User: A tryptophan near the N terminus of the regulatory protein RecX is the bulkiest residue in the site facing this nanobody.

Target: MPKRLWQTMENNPLFNKVLRFVSIRPRSKKEISDYIKTKLYKKRTPDEIDKDILGIMQSLEELNLVNDEFFARSFIEWRLASSNPKGFRIIRGELLVKGVDKCLVEELLGDEEYKEMEKKAAEKVVLKKSRNYKDPRALKNYVFSRGFSQAAVVFACGRGGI

Starting nanobody: QVQLQESGGGLVQAGGSLRLSCAASGYTDSIISMGWYRQAPGKEREFVAAIQRGGGIYYADSVKGRFTISRDNAKNTVYLQMNSLKPEDTAVYYCAALALGEGPIDYWGQGTQVTVSS

Folding the sequences together gives this model.
Amino acid sequence: MPKRLWQTMENNPLFNKVLRFVSIRPRSKKEISDYIKTKLYKKRTPDEIDKDILGIMQSLEELNLVNDEFFARSFIEWRLASSNPKGFRIIRGELLVKGVDKCLVEELLGDEEYKEMEKKAAEKVVLKKSRNYKDPRALKNYVFSRGFSQAAVVFACGRGGI
Amino acid sequence: QVQLQESGGGLVQAGGSLRLSCAASGYTDSIISMGWYRQAPGKEREFVAAIQRGGGIYYADSVKGRFTISRDNAKNTVYLQMNSLKPEDTAVYYCAALALGEGPIDYWGQGTQVTVSS
């Protein structure tokens, strides 16, 4: 039998809450840290909270229950597959607020497969909203306001003519 | 409170494929993550892949793009589709589950041998 992965945090009520929190969907490290702070608010000093976060985060990493790259990929794909998708300019900001490293965000948004997904998402927006905008320039501005990159806007609106 | 049974291991030539299965029984409603670890002779056990109850999926870098983890919720069964197998994938593969509640957090199967020949 393999050695058990996990003994340090067994029967820790806070850790059990964190396990439940991460089991619902992928979470960023910042989301998990903020969750722990919320549970320890006014109960512990800032230094004690920082120690608790470090220990819990280390345990989650050892259990492979947190990964900011996986979180970010899931987030990008979910946003682009939505019935009302958002583009990279908005997604970038959202990922940064979620605490994903800026270099990682730019690496992911530079991925050619994701760029193609953004273009297709922009086309979806154009097709859905074309009857709402009689002026092609107004449609282009709307698509841009949804956060689509300039390349995606040109692709989606240029194919139908603006 | 949770029992795990692996199947699907065996001998395969390099470049080939295998599909591992892990059926969970017992108090399966408590399970929050199921996955696979492997241990080659003389090496430490290493993470391979996991799927969380909420659908999150994680892979070790060494298997990304070649292995796919999936789940059949109706059967409480997790699968590991292993493609493009290499001799360095040779190991005993263990199913693991993480569970909430009283008792241990981690549960392990007995392991299934995967051998990849040149």

How do they meet?

Expert: The binder's CDR3 lies against that tryptophan, Trp6, and target Leu19 and Arg20, while CDR2 reaches target Ser23 and the stretch from Asn64 to Phe70. All structures and binding effects here are computed, not measured. Numbering is sequential along each chain, with no antibody scheme. Each variant is compared with the template, the best design so far.

User: What does G56A do in CDR2?

Expert: Predicted binding is about unchanged, so the template stays. Gly56 only grazes target Pro26, and alanine's methyl group rests against it without evident benefit.

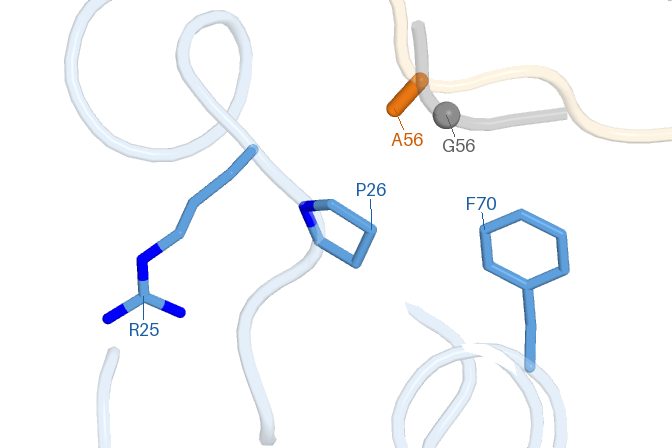
G56A near target Pro26 and Phe70, with the old side chain gray, the new orange and target residues blue. Dashes in these pictures mark polar contacts in a single prediction; only those that persist from model to model count as bonds in the text.

User: And Y58K, in the same loop?

Expert: It is predicted to bind better and becomes the template. Tyrosine lies across target Asn64 through Asn67 and Phe70. Lysine covers less, touching Asn64 and Asn67, but hydrogen-bonds to Asn64, and the backbone of binder Ile57 gains a hydrogen bond to Asn67. A flexible polar side chain may suit these asparagines better than a ring.

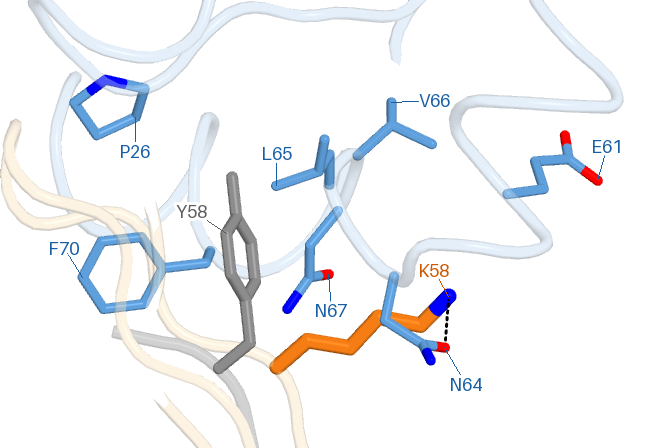
Y58K with target Glu61, Asn64, Asn67 and Phe70.

User: What about G55V?

Expert: The predicted effect is strongly negative. Gly55 in CDR2 brushes target Pro26 and Phe70, whereas the valine variant has no reliable placement on the target. A branched side chain may crowd the site or strain the loop.

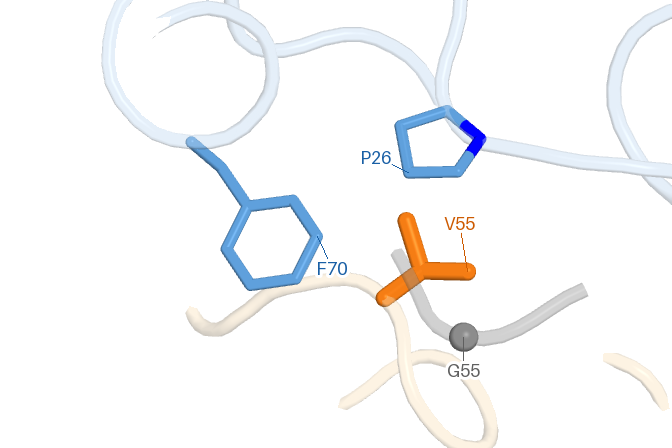
G55V beside target Pro26 and Phe70.

User: How does I57M/L100Q fare, spanning CDR2 and CDR3?

Expert: It comes out far behind in the prediction, with its position uncertain. In the template, Ile57 rests on target Phe70, and Leu100 on target Leu19 and Arg20. Polar glutamine could spoil the latter packing, but either mutation may be responsible.

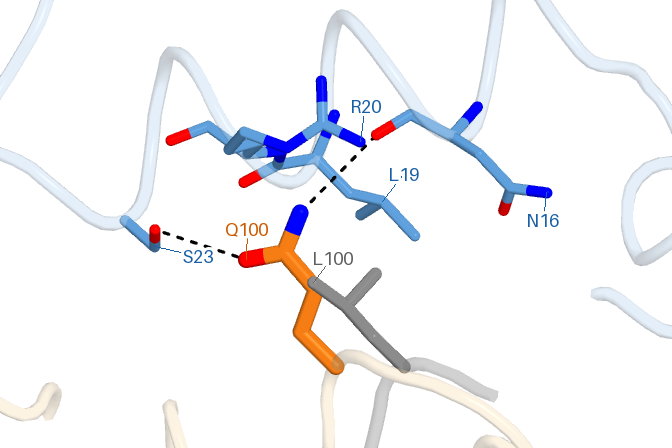
L100Q with target Leu19 and Arg20.

User: And Q52E/I105L?

Expert: The calculation strongly disfavors it and finds no dependable arrangement. Gln52 in CDR2 hydrogen-bonds to the backbone of target Leu65, and Ile105 in CDR3 touches target Trp6. Glutamate lacks glutamine's hydrogen-bond donor, which may matter, though leucine's different shape could too.

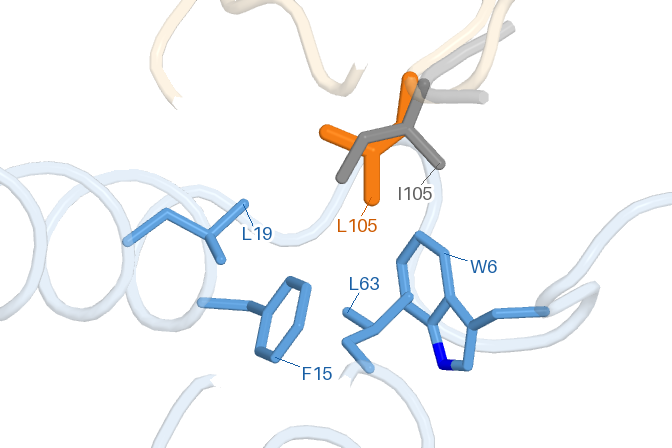
I105L with target Trp6, Phe15 and Leu19.

User: What happens with G54D/G55E?

Expert: It is predicted to bind far worse, with no convincing complex. Binder Gly54 shares a backbone hydrogen bond with target Ser23, and Gly55 sits by target Pro26. Despite nearby target Arg25, adjacent acids may repel each other or distort this glycine-rich turn.

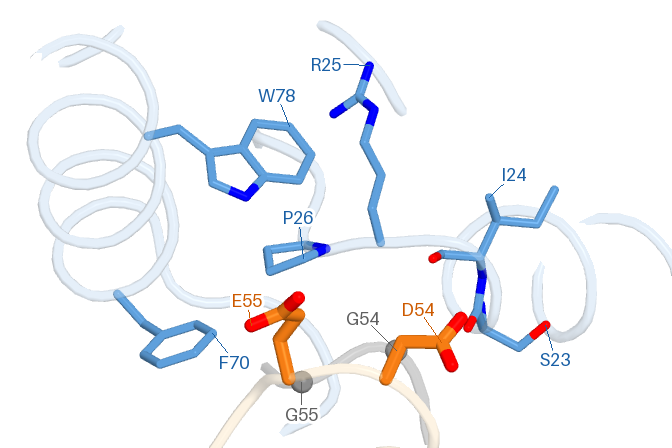
G54D/G55E near target Ser23, Arg25 and Pro26.

User: What if the mutations are Q52E/I57M?

Expert: The pair is predicted to weaken binding greatly. The template's contacts with target Leu65, Asn67 and Phe70 can no longer be traced reliably. Both mutations also appear in other unfavorable pairs, but neither is tested alone.

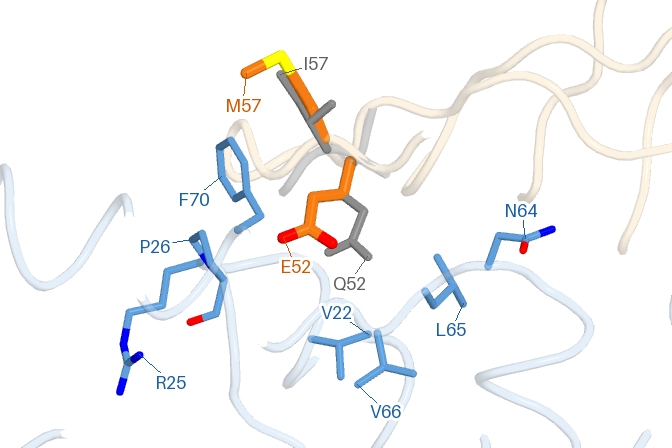
Q52E/I57M laid onto the template's pose, with target Leu65 and Phe70.

User: How about G54S/D106L?

Expert: This variant is favored by the calculation, and both mutations carry forward. Ser54 trades glycine's backbone hydrogen bond for packing against target Ser23 and Arg25. In CDR3, Leu106 gives up aspartate's salt bridge to target Arg4 and hydrogen bond to target Leu5, settling on Trp6.

Binder Pro104 also meets Trp6 as Ile105 leaves it, and the backbones of binder Gly101 and Glu102 bond to target Arg20 and Asn16, respectively. Some framework contacts with the target's N terminus disappear. Nonpolar cover for Trp6 plausibly helps, but neither mutation can take sole credit.

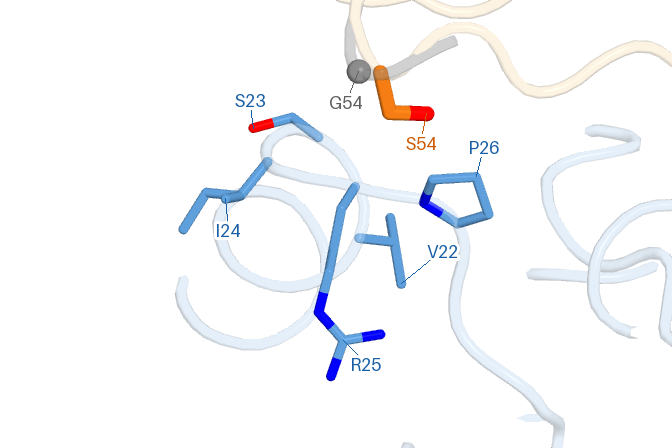
G54S with target Ser23 and Arg25.

User: What does S54D/L100P do?

Expert: Its predicted effect is strongly negative, leaving the binding geometry unresolved. It replaces the serine against target Ser23 and Arg25 and the leucine against target Leu19 and Arg20. Proline may bend CDR3 away, or aspartate may fit the CDR2 turn poorly.

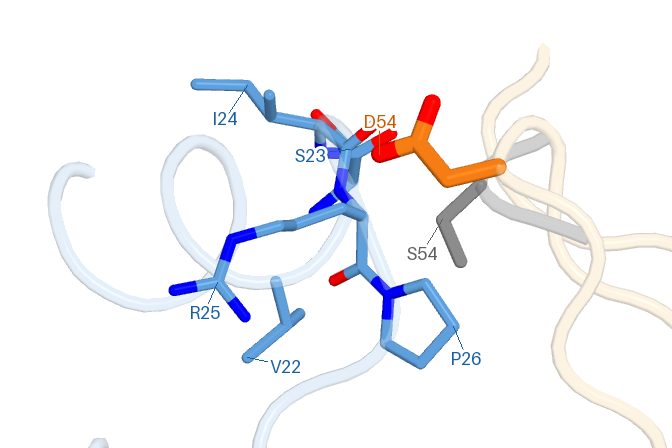
S54D laid onto the template's pose, near target Ser23 and Arg25.

User: And S33I/S54G?

Expert: It is predicted to bind much worse and cannot be placed with confidence. Ser33 in CDR1 skims target Leu65, so isoleucine may be too bulky there. Earlier templates tolerate Gly54, which casts suspicion on S33I, although losing serine's packing could contribute.

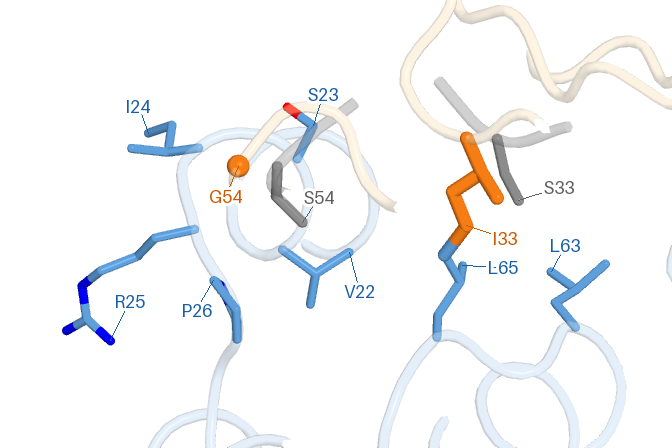
S33I/S54G with target Ser23, Arg25 and Leu65.

User: What about I57S/P104Y?

Expert: This pair falls far behind in the prediction, without a trustworthy interface. Binder Pro104 nestles among target Trp6, Glu10, Phe15 and Leu19, where tyrosine may not fit. Serine could also give up Ile57's packing against target Phe70.

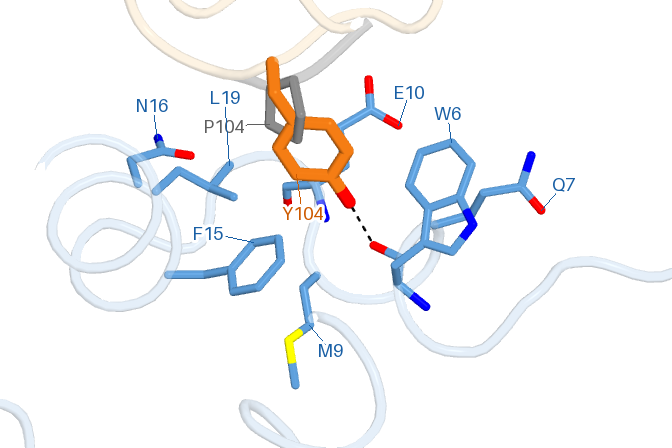
P104Y among target Trp6, Glu10, Phe15 and Leu19.

User: How does G103E fare in CDR3?

Expert: It is heavily disfavored by the calculation, and no clear pose emerges. Gly103 lightly touches target Glu10 and Asn16, so the new glutamate may be repelled by Glu10 or simply be too large.

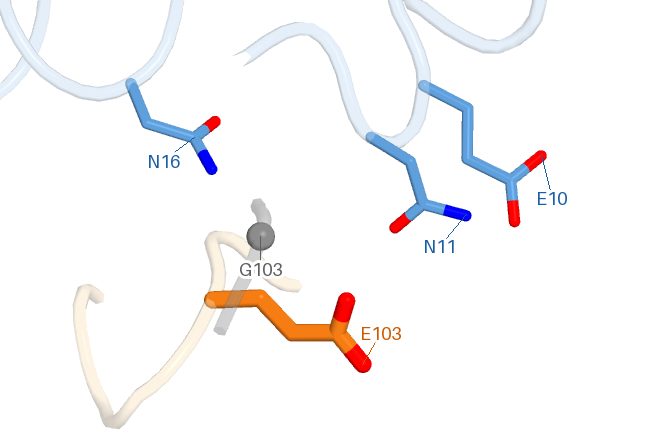
G103E near target Glu10 and Asn16.

User: And G101T/P104N?

Expert: The predicted effect is strongly negative. Thr101 loses glycine's backbone hydrogen bond to target Arg20, and Asn104 merely grazes target Glu10, abandoning proline's hydrophobic contacts. CDR2 also loses packing against target Ser23 and Phe70, plus a salt bridge from its Lys58 to target Glu61. New contacts from binder Gln52 and Ile105 apparently cannot compensate.

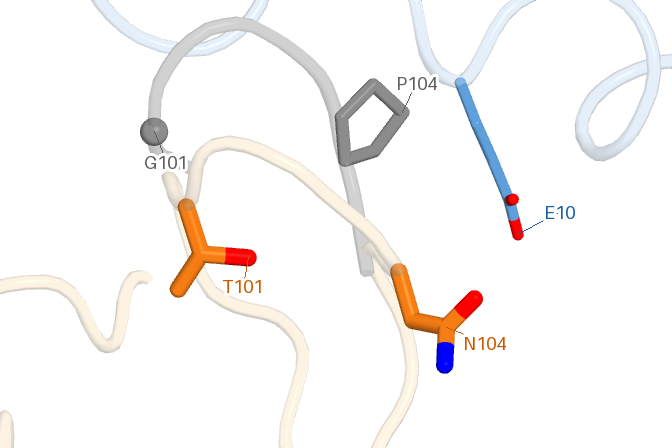
G101T/P104N near target Glu10, with the old binder laid onto the new pose.

User: What does Q52R do?

Expert: It is predicted to weaken binding sharply, with no settled placement. Glutamine both rests against target Leu65 and bonds to its backbone. Arginine can donate hydrogen bonds too, so its length or charge is the likelier problem.

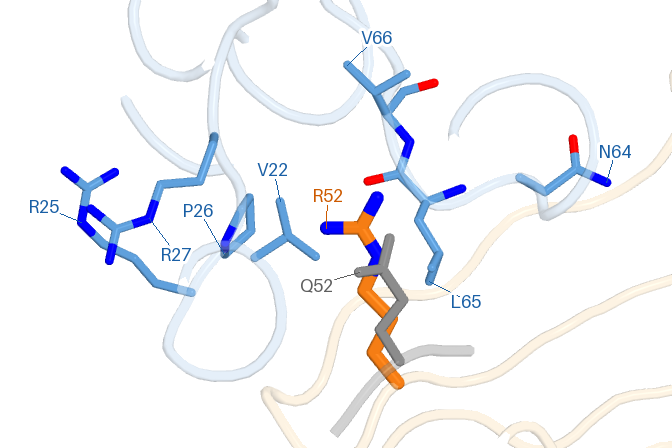
Q52R with target Arg25, Asn64 and Leu65.

User: What about I57L/G101R?

Expert: It comes out ahead in the prediction and becomes the template. Leu57 keeps isoleucine's contacts with target Asn67 and Phe70, and Arg101 keeps the backbone hydrogen bond to target Arg20. Binder Lys58 gains a hydrogen bond to the backbone of target Val66, but contacts at the mutated positions do not explain the gain.

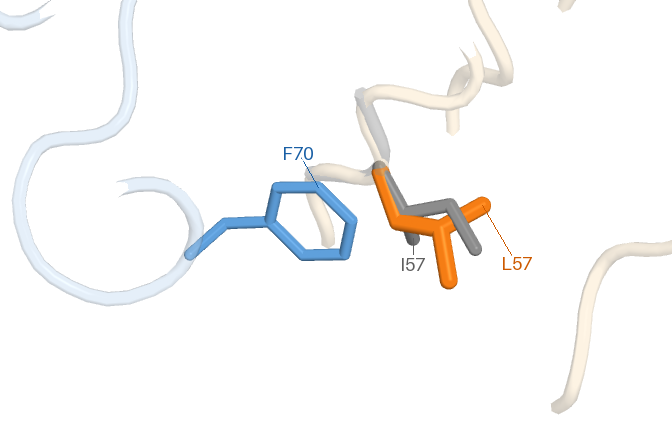
I57L beside target Phe70.

User: And G56A/L57I?

Expert: The predicted effect is positive, so both carry forward. Where glycine only brushes target Phe70, Ala56 packs against it and Pro26, while the restored Ile57 keeps leucine's contacts. The methyl group may fill a small nonpolar gap, but G56A alone is neutral in the starting design, so any benefit seems to depend on context.

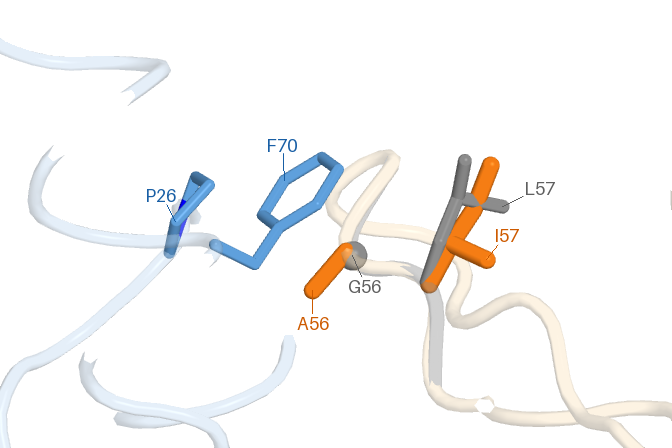
G56A/L57I with target Pro26 and Phe70.

User: How does S33A/I57N compare?

Expert: It comes out about level in the prediction, and the template stays. Ala33 skims target Leu65 as serine does, and Asn57 retains the contacts with target Asn67 and Phe70. Binder Leu98 loses contact with Leu65 at no apparent cost.

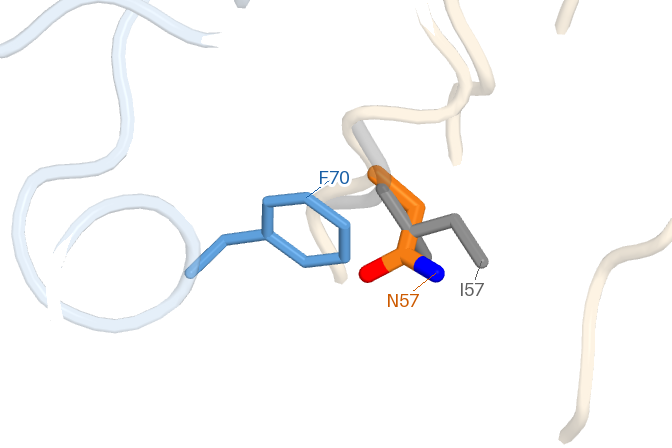
I57N beside target Phe70.

User: What does G103S do?

Expert: The predicted effect is neutral, so it is not kept. Serine adds a light touch on target Asn11 to those on Glu10 and Asn16, while binder Leu98 leaves target Leu65. Unlike glutamate, a small uncharged residue seems acceptable here.

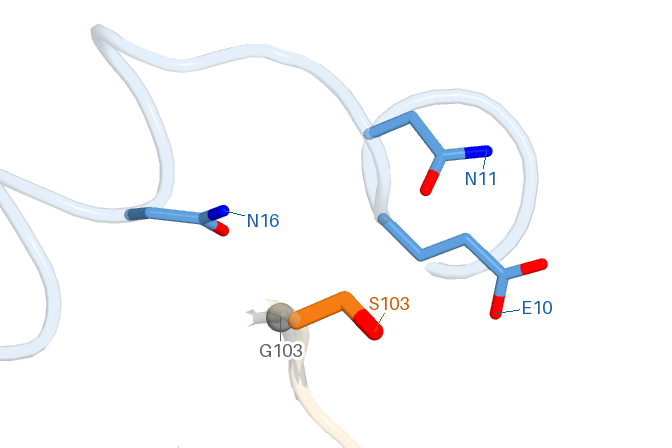
G103S near target Glu10, Asn11 and Asn16.

User: Which design is best overall?

Expert: The one carrying G54S/G56A/Y58K/G101R/D106L, which is predicted to bind far better than the start and has a confidently modelled interface.

Final nanobody: QVQLQESGGGLVQAGGSLRLSCAASGYTDSIISMGWYRQAPGKEREFVAAIQRSGAIKYADSVKGRFTISRDNAKNTVYLQMNSLKPEDTAVYYCAALALREGPILYWGQGTQVTVSS

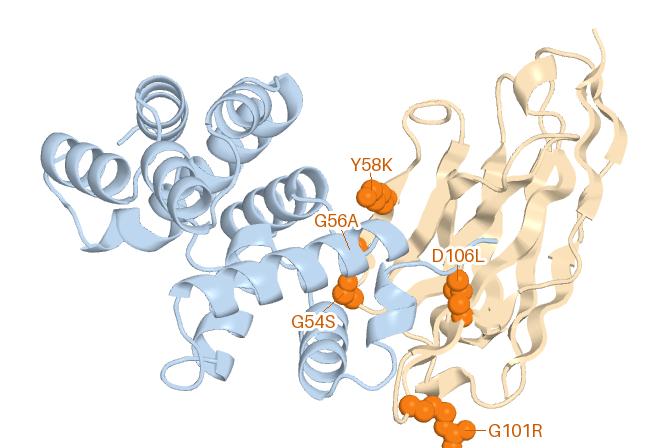
The final complex, with the target pale blue, the binder pale orange and side chains that differ from the start as orange spheres.

User: What does this target want from a binder?

Expert: In CDR3, the predictions favor nonpolar side chains: Pro104 and Leu106 around target Trp6, Leu100 against target Leu19 and Arg20, and Leu98 against target Leu63 and Leu65. Binder Arg101 and Glu102 contribute through backbone hydrogen bonds.

In CDR2, they favor neutral Gln52 at target Leu65, and flexible, positive Lys58 reaching target Glu61, Asn64 and Val66. Small residues suit the turn between them: Ser54, whose backbone bonds to target Ser23 in the final design, then Gly55 and Ala56. Position 57 holds target Asn67 through its backbone and appears to accept isoleucine, leucine or asparagine.

The clearest things to avoid, each disfavored alone, are arginine at binder position 52, valine at 55 and glutamate at 103. Acids in CDR2, bulk at 33 and replacements for Leu100 or Pro104 are also disfavored, but only in paired mutations, so those warnings are less certain.